Scientist: The target is a DUF2867 domain-containing protein from Kribbella.

Target sequence: MRVLTYAEELGEALSTADEFDVKTTVGKADLREFTAGALSWSPLWMRALFAVRYVFAKALRLDTANVPITARPTPTGMDFTPGSKIGFFTVTRAEEDRYLLLEVVDNHLTGYLAMTAEPVADGNKLSLITMVKFHRKAGKGYYQVIKPFHHLIVTGMLHAGARATKP

Starting minibinder: DDDDEDEYIRRFREIVRRYARRLARAFRRNPGLYFEFAFLVSDFLDAGGDPDAVAEAFEEAVRLLLALS

Predicted complex (target, then binder):
């Protein structure tokens, strides 16, 4: 199959995904630098989002998990051990310097985010792979609401991660 | 119930289209906003109840998100 290289390392997530996307670039970042850069989010937006979710979750009487207010991830500060957390993502599988598979579980879907790094002549071939598995009938509909922004965001994360070799 | 879920999705998509450029701009500046927006949509789908009330609350949440971003 055309995606066999990723399927060998990413296994069941790829084979069962309802939606997936691959974005690739070349850069000098290694896997850890790429991941840290791609997930480097401003503390200011975390406060805004936390406030919005808190207010409306209380008003709607929802029991929702809070996004931790944490420092930006650093290449050496991330734990790639399966079960560990990076932000709201859980590490499911990893091989140092080759790939990292992250997951986030929601009532409507499971989302997967994979980062890969493959050495090439002038750096690394860096890929950011997203996969979605729907849990409920409404999961497809839910994804249609958020999907219009998906490619914009993933492309931005890809390039931010690929450039993360500089402090 | 199925019809209600389709109605929520239709209403949410209409709202998202109305604010699409501002949402895209906000998400481009702060990719984390996109993930929190996704959680927000999931929360509102789980709320249930009157589709008109849910859609009104969702639009107010989107407006607040944009005002704070």
């Amino acid at each position: 199959m055309r995606v066999l290289t990723y399927a060998e390392e990413l296994g069941e997530a790829l084979s069962t995904a309802d939606e997936f996307d691959v974005k690739t670039t070349v850069g000098k970042a290694d896997l850890r630098e790429f991941t840290a850069g791609a997930l480097s989010w401003s503390p200011l937006w975390m406060r805004a989002l936390f406030a919005v979710r808190y207010v409306f979750a209380k008003a709607l009487r929802l029991d929702t998990a809070n996004v931790p207010i944490t420092a930006r991830p650093t290449p050496t500060g991330m734990d790639f051990t399966p079960g560990s957390k990076i932000g709201f993502f859980t590490v499911t599988r990893a091989e140092e310097d080759r790939y990292l598979l992250l997951e986030v579980v929601d009532n409507h879907l499971t989302g997967y985010l994979a980062m890969t790094a493959e050495p090439v002549a002038d750096g690394n071939k860096l890929s950011l792979i997203t996969m979605v598995k729907f849990h409920r009938k409404a999961g497809k509909g839910y994804y249609q609401v958020i999907k219009p922004f998906h490619h914009l965001i993933v492309t931005g994360m890809l390039h931010a991660g690929a450039r993360a070799t500089k402090p | 119930d199925d019809d209600d879920e389709d109605e929520y999705i239709r209403r949410f998509r209409e709202i998202v289209r109305r604010y699409a450029r501002r949402l895209a701009r906000a998400f481009r500046r702060n990719p984390g906003l996109y993930f929190e927006f996704a959680f927000l949509v999931s929360d509102f789908l789980d709320a249930g109840g009157d589709p008109d009330a849910v859609a009104e609350a969702f639009e107010e949440a989107v407006r607040l998100l944009l005002a704070l971003s």

Colleague: The structures and the effects on binding are all computed predictions, untested by experiment.

Scientist: What do the binder mutations A20S and A47I do?

Colleague: Ala20 in helix 1 grazes target Phe149, and loop residue Ala47 rests on target Leu60. Predicted binding is essentially unchanged, so the starting design remains the running best. Ile47 also reaches target Leu62, but the extra nonpolar contact brings no evident gain in this pairing.

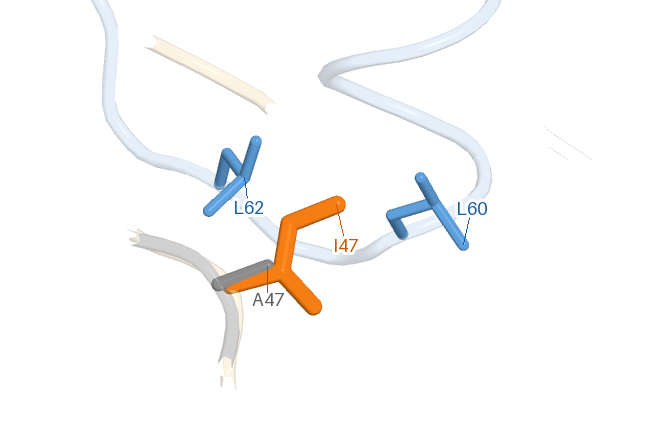
A47I beside target Leu60 and Leu62, with the old side chain gray, the new one orange and target residues blue. Here and below, any dashes link polar atoms that lie close in one sampled model; some don't hold up in repeat predictions, and the text doesn't count them.

Scientist: How about S42R and D43E in helix 2, with A61F in helix 3?

Colleague: Ser42 hydrogen-bonds to target Asp106, Asp43 forms a salt bridge with target Arg53, and Ala61 touches target Phe56. This candidate is predicted to weaken binding greatly. No reliable bound arrangement emerges. Each side chain grows, so crowding is possible, but no single mutation can be blamed.

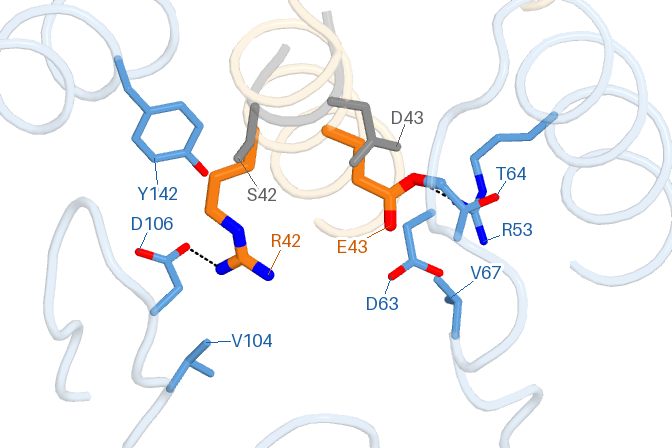
S42R and D43E among target residues including Arg53, Asp106 and Tyr142.

Scientist: And A24W, E36F and D46Q?

Colleague: Ala24 touches target Phe149. In helix 2, Glu36 pairs with target Arg53, while Asp46 pairs with target Arg136 and hydrogen-bonds to target Asn107 and His108. Binding is predicted to weaken. The new rings reach target Leu152 and Phe50, but the salt bridges and the His108 bond disappear, perhaps outweighing the added packing.

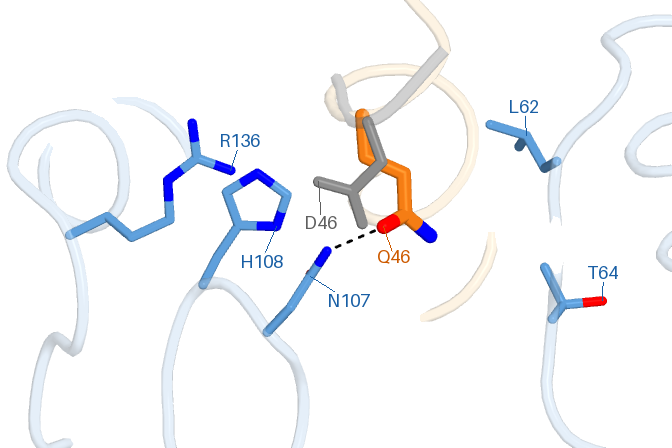
D46Q near target Leu62, Asn107, His108 and Arg136.

Scientist: What happens with A38L and L64K?

Colleague: Ala38 touches target Ile146 and makes a backbone hydrogen bond to target Tyr142, while Leu64 in helix 3 meets target Val52. The pair is predicted to weaken binding. Leu38 keeps those contacts and Lys64 shifts to target Phe56, but binder Phe12, Tyr34 and Phe39 each lose some packing, suggesting a disturbed fit.

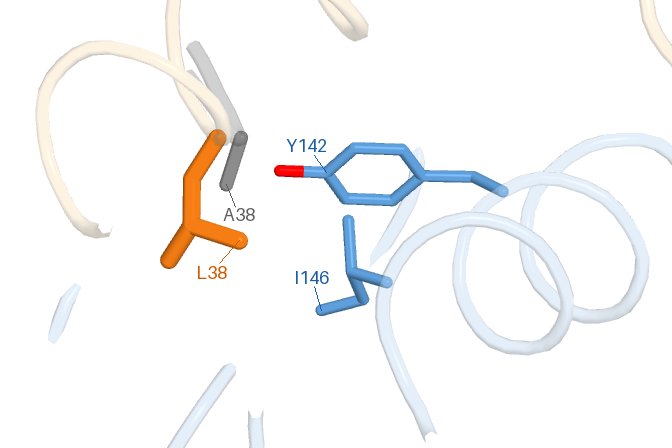
A38L with target Tyr142 and Ile146.

Scientist: What about F35K, L40I and V41M, all in helix 2?

Colleague: Phe35 nestles among target Trp41, Phe88, Phe89 and Met157. Leu40 touches target Arg53, and Val41 meets target Tyr142, Val145 and Ile146. These mutations are predicted to weaken binding sharply, leaving the binder's placement uncertain. Burying lysine's charge in an aromatic pocket is a plausible cause, though it isn't isolated.

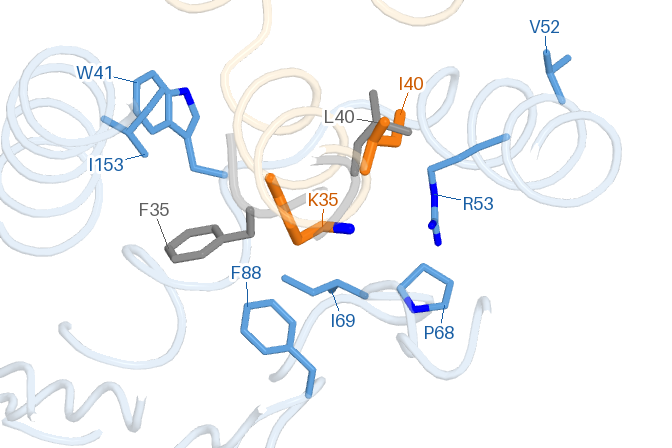
F35K and L40I with target residues including Trp41, Arg53 and Phe88.

Scientist: Suppose S42R and A61F come with G48P?

Colleague: Ser42 contacts target Asp106 and Tyr142, Ala61 touches target Phe56, and loop residue Gly48 has no lasting partner. This combination is predicted to strengthen binding and becomes the running best. Arg42 forms a salt bridge with target Asp106, Phe61 spreads across target Val52, Arg53 and Phe56, and proline may stiffen the loop. The earlier setback with S42R and A61F could therefore reflect D43E, the absence of Pro48, or both.

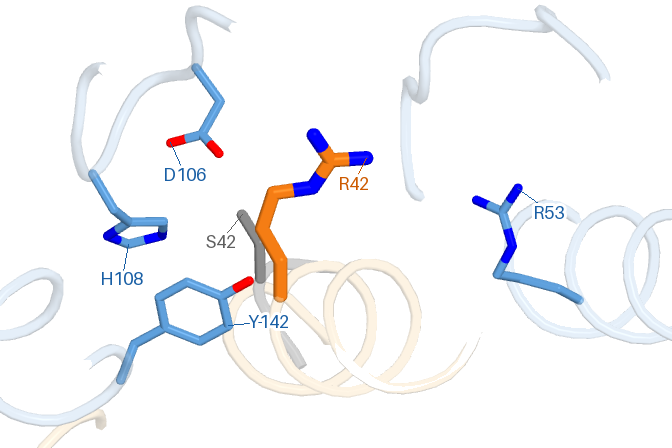
S42R beside target Arg53, Asp106, His108 and Tyr142.

Scientist: From that design, what do Y34D, E36D and F37L do?

Colleague: Tyr34 lies against target Ile146, Phe149 and Ile153 and hydrogen-bonds to target His150. Phe37 shares that patch, and Glu36 pairs with target Arg53. The candidate is predicted to weaken binding severely. There is no dependable model of the complex, but removing rings and adding charge probably suits this hydrophobic surface poorly.

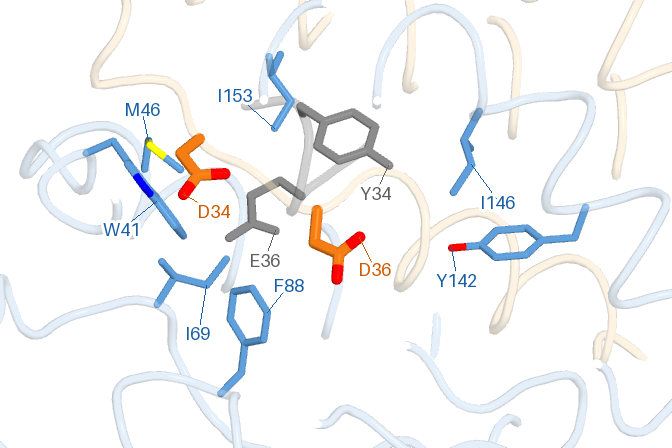
Y34D and E36D overlaid on the running best's pose, with target residues including Ile69, Ile146 and Ile153.

Scientist: And E36A with P48G?

Colleague: Besides its Arg53 salt bridge, binder Glu36 touches target Leu49 and Ile69, while Pro48 skims target Leu60, Arg61 and Leu62. Binding is predicted to weaken. Ala36 meets target Leu49 and Phe50, and Gly48 makes no consistent contact. Either the lost charge pair or a looser loop could be responsible.

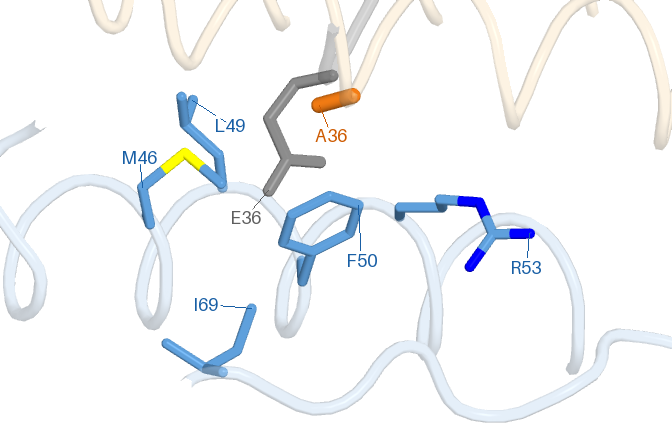
E36A near target Leu49, Phe50, Arg53 and Ile69.

Scientist: What comes of I9N, Y34N and R42D?

Colleague: Ile9 in helix 1 sits against target Gly141 and Tyr142, Tyr34 covers the patch around target Phe149, and Arg42 pairs with target Asp106. Together they are predicted to weaken binding greatly, with no trustworthy placement. The asparagines probably sacrifice hydrophobic packing, and Asp42 would face another negative charge.

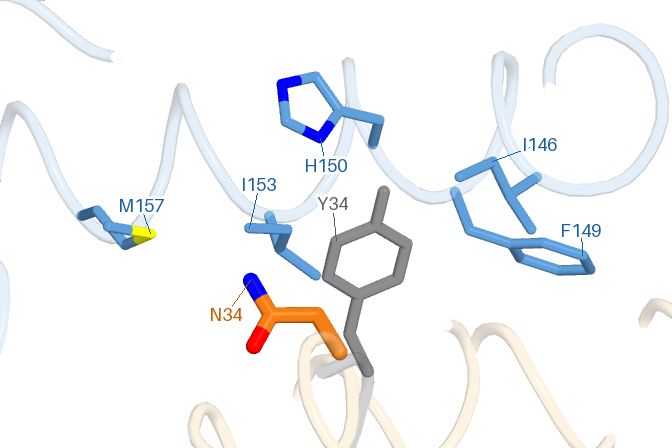
Y34N superimposed on the running best's pose, near target Ile146, Phe149, His150 and Ile153.

Scientist: How do I9K and Y34D fare?

Colleague: Ile9 and Tyr34 both lean on the target's helical stretch from Gly141 to Ile153. This pair is predicted to weaken binding drastically. The new contacts can't be assigned reliably, but both mutations would put charges against largely nonpolar surface, where shedding water is costly.

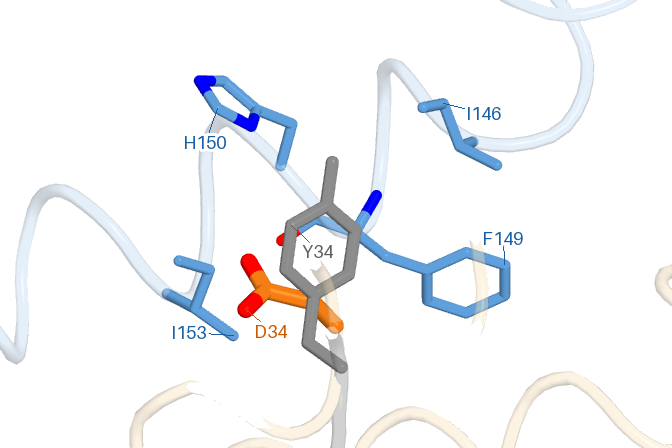
Y34D placed on the running best's pose, with target Ile146, Phe149, His150 and Ile153.

Scientist: What about I9Y, F27I and D46N?

Colleague: Ile9 touches target Gly141 and Tyr142, Phe27 in helix 1 meets target Phe149 and Ile153, and Asp46 hydrogen-bonds to target His108. Binding is predicted to weaken markedly, and the bound geometry is uncertain. Tyrosine may be too bulky at position 9, though losing Phe27's ring or Asp46's charge could also matter.

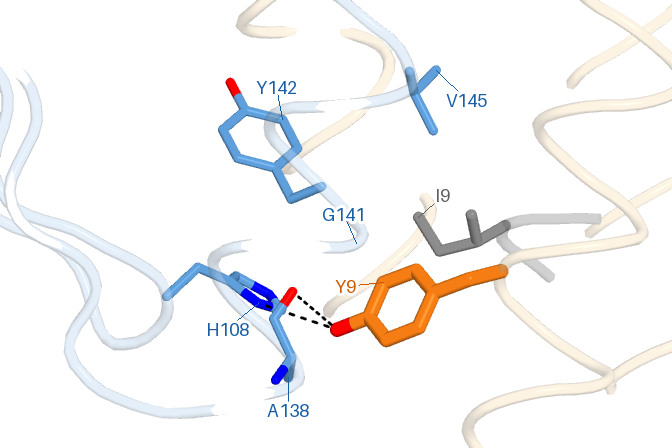
I9Y among target His108, Ala138, Gly141, Tyr142 and Val145.

Scientist: And D6N with I9F?

Colleague: Asp6 in helix 1 forms a salt bridge with target Lys137, close to where Ile9 meets target Gly141 and Tyr142. The mutations are predicted to weaken binding. Asn6 loses its partner, and Phe9 keeps only target Gly141. Lost attraction and a poorer fit may both contribute.

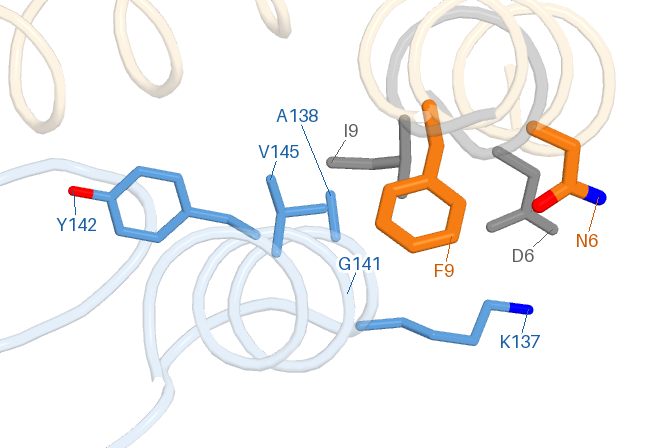
I9F and D6N with target residues including Lys137, Gly141 and Tyr142.

Scientist: What do D6Q, L23F and F37W give?

Colleague: Asp6 pairs with target Lys137, while Leu23 and Phe37 approach target Phe149 from different helices. This candidate is predicted to weaken binding greatly. Without a credible bound structure, the reason is tentative: larger rings may crowd that site while the salt bridge is forfeited.

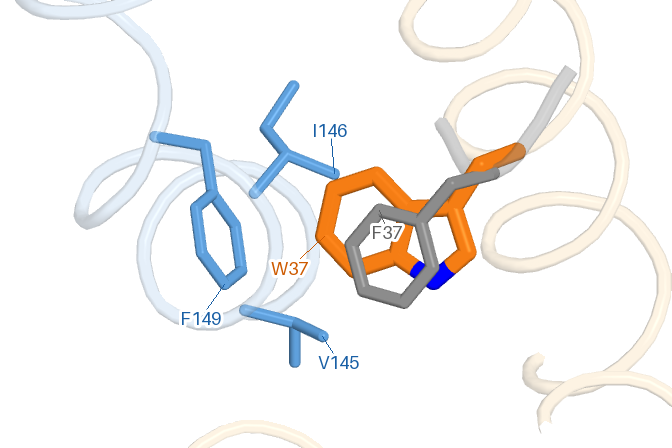
F37W beside target Val145, Ile146 and Phe149.

Scientist: How about F37Y and F44I?

Colleague: Phe37 contacts target Ile146 and Phe149, and Phe44, farther along helix 2, contacts target Phe56 and Leu60. Binding is predicted to weaken sharply. Tyr37 retains its packing and adds a hydrogen bond to the backbone of target Val145, but Ile44 loses target Phe56. That bond may not repay burying a hydroxyl and giving up aromatic packing.

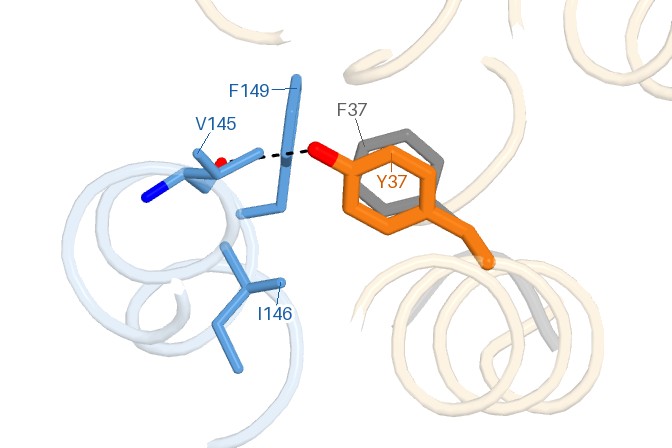
F37Y with target Val145, Ile146 and Phe149.

Scientist: What if E36A comes with L40I and E60R?

Colleague: Glu36 pairs with target Arg53, Leu40 leans on the same arginine, and Glu60 in helix 3 has no regular target contact. The candidate is predicted to strengthen binding and becomes the running best. Ala36 keeps target Leu49, Ile40 keeps target Arg53, and binder Phe39 gains target Phe50, while Arg60 finds no partner. The contacts don't clearly explain the gain, but Glu36's salt bridge appears dispensable here.

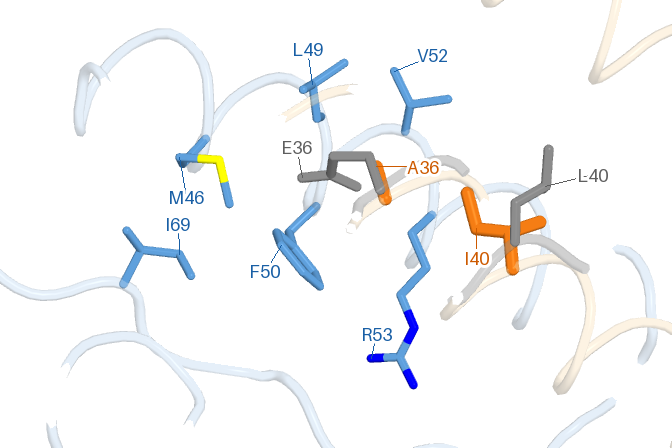
E36A and L40I near target Leu49, Phe50, Val52 and Arg53.

Scientist: Building on that, what do V54A and F61I do?

Colleague: In helix 3, Val54 has no persistent target contact, and Phe61 now touches only target Phe56. The pair is predicted to strengthen binding, so both join the running best. Ile61 meets target Val52 as well as Phe56, Ala54 grazes target Leu60, and binder Ile9 and Phe12 gain packing. Smaller side chains may let the helices settle more closely, though neither mutation is assessed alone.

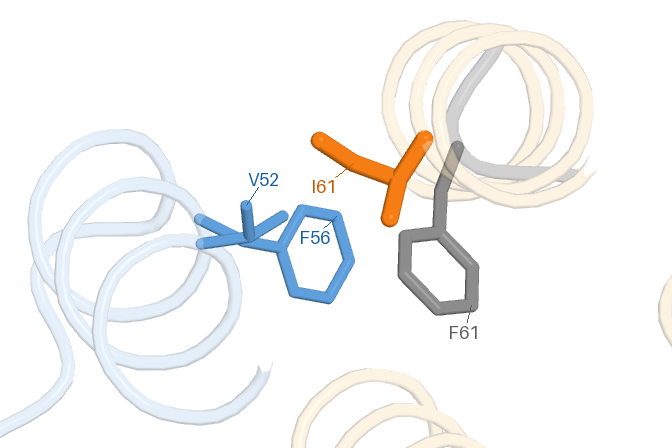
F61I beside target Val52 and Phe56.

Scientist: And A38K with F58Y?

Colleague: Ala38 now just brushes target Tyr142, and Phe58 in helix 3 rests on target Phe56. Binding is predicted to weaken greatly. Lys38 forms a salt bridge with target Asp106, but Tyr58 loses contact, binder Arg42 lies near the like-charged target Arg53, and binder Asp46 loses target Arg136. The added charge may upset an existing network.

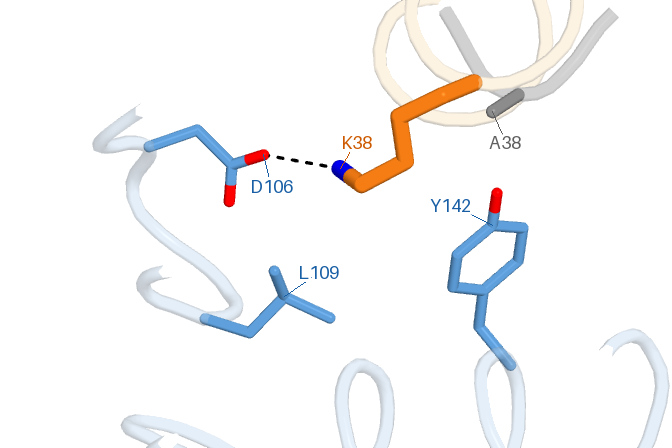
A38K with target Asp106, Leu109 and Tyr142.

Scientist: What about A20Q and A26L in helix 1?

Colleague: Ala20 lightly contacts target Phe149, and Ala26 has no stable target partner. They are predicted to weaken binding severely when replaced this way. Gln20 presses against Phe149 and Leu26 still makes no steady contact, while binder Ile9 and Phe12 lose target Tyr142. Extra bulk may displace the helix.

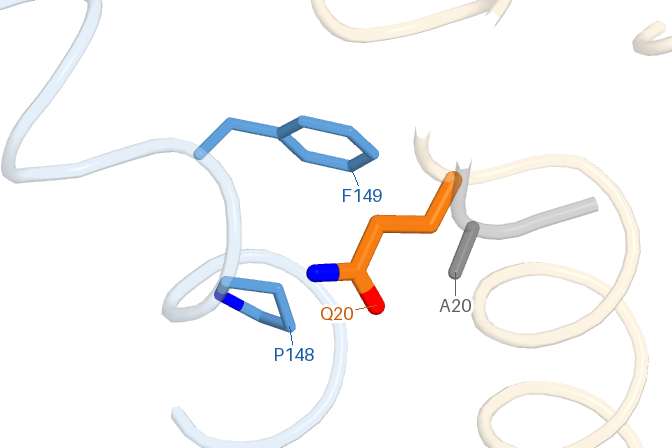
A20Q near target Pro148 and Phe149.

Scientist: How do E5Y and A24R fare?

Colleague: In helix 1, Glu5 pairs with target Arg136 and touches target Ala138, while Ala24 meets target Phe149. This candidate is predicted to weaken binding sharply. Tyr5 trades the salt bridge for a hydrogen bond and reaches target His108, and Arg24 adds target Leu152. Losing the charge pair or placing arginine on nonpolar surface may hurt, though the contacts hardly explain so large a drop.

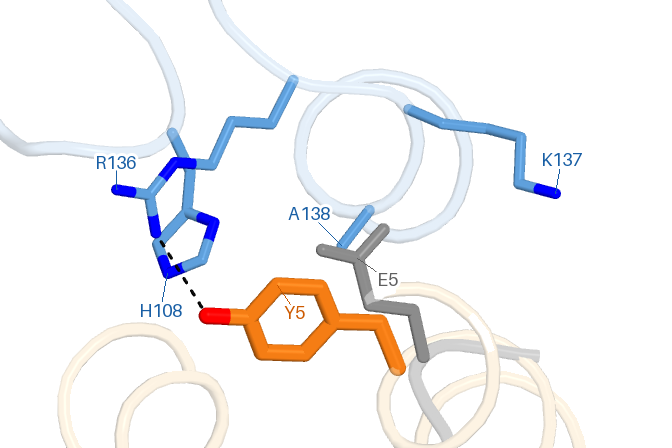
E5Y among target His108, Arg136, Lys137 and Ala138.

Scientist: Which design is best overall?

Colleague: The one carrying E36A, L40I, S42R, G48P, V54A, E60R and A61I, the last by way of phenylalanine. Together these are predicted to strengthen binding greatly over the start, with a confidently modeled interface.

Its sequence: DDDDEDEYIRRFREIVRRYARRLARAFRRNPGLYFAFAFIVRDFLDAPGDPDAAAEAFERIVRLLLALS

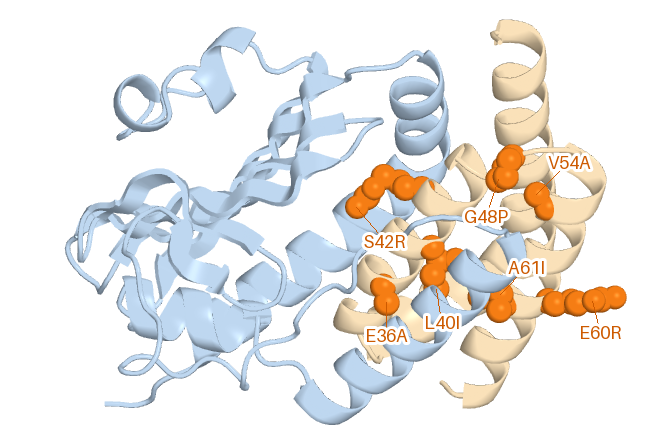
The final complex, with the target pale blue, the binder pale orange and side chains that differ from the start as orange spheres.

Scientist: So what does this target want from a binder?

Colleague: The predictions favor an aromatic core on helix 2: Tyr34 against target Ile146, Phe149, His150 and Ile153, Phe35 among target Trp41, Phe88 and Phe89, and Phe39 against target Phe50 and Val104. They favor hydrophobic support from binder Phe44, Phe58 and Ile61 around target Phe56, Leu23 and Phe27 at target Phe149, and Ile9 at target Gly141.

Around that core, they favor complementary charges, with binder Glu5 and Asp46 facing target Arg136, Asp6 facing target Lys137, Arg42 facing target Asp106, and Asp43 facing target Arg53. Proline appears to suit the binder's loop at 48.

They disfavor candidates that put charges at binder positions 34 or 35, replace Ile9 or Phe37, or enlarge the alanines at 20, 24 and 38. Because the mutations come in groups, these preferences are inferences, but they point to close nonpolar packing bordered by matched charges, with small side chains wherever room seems limited.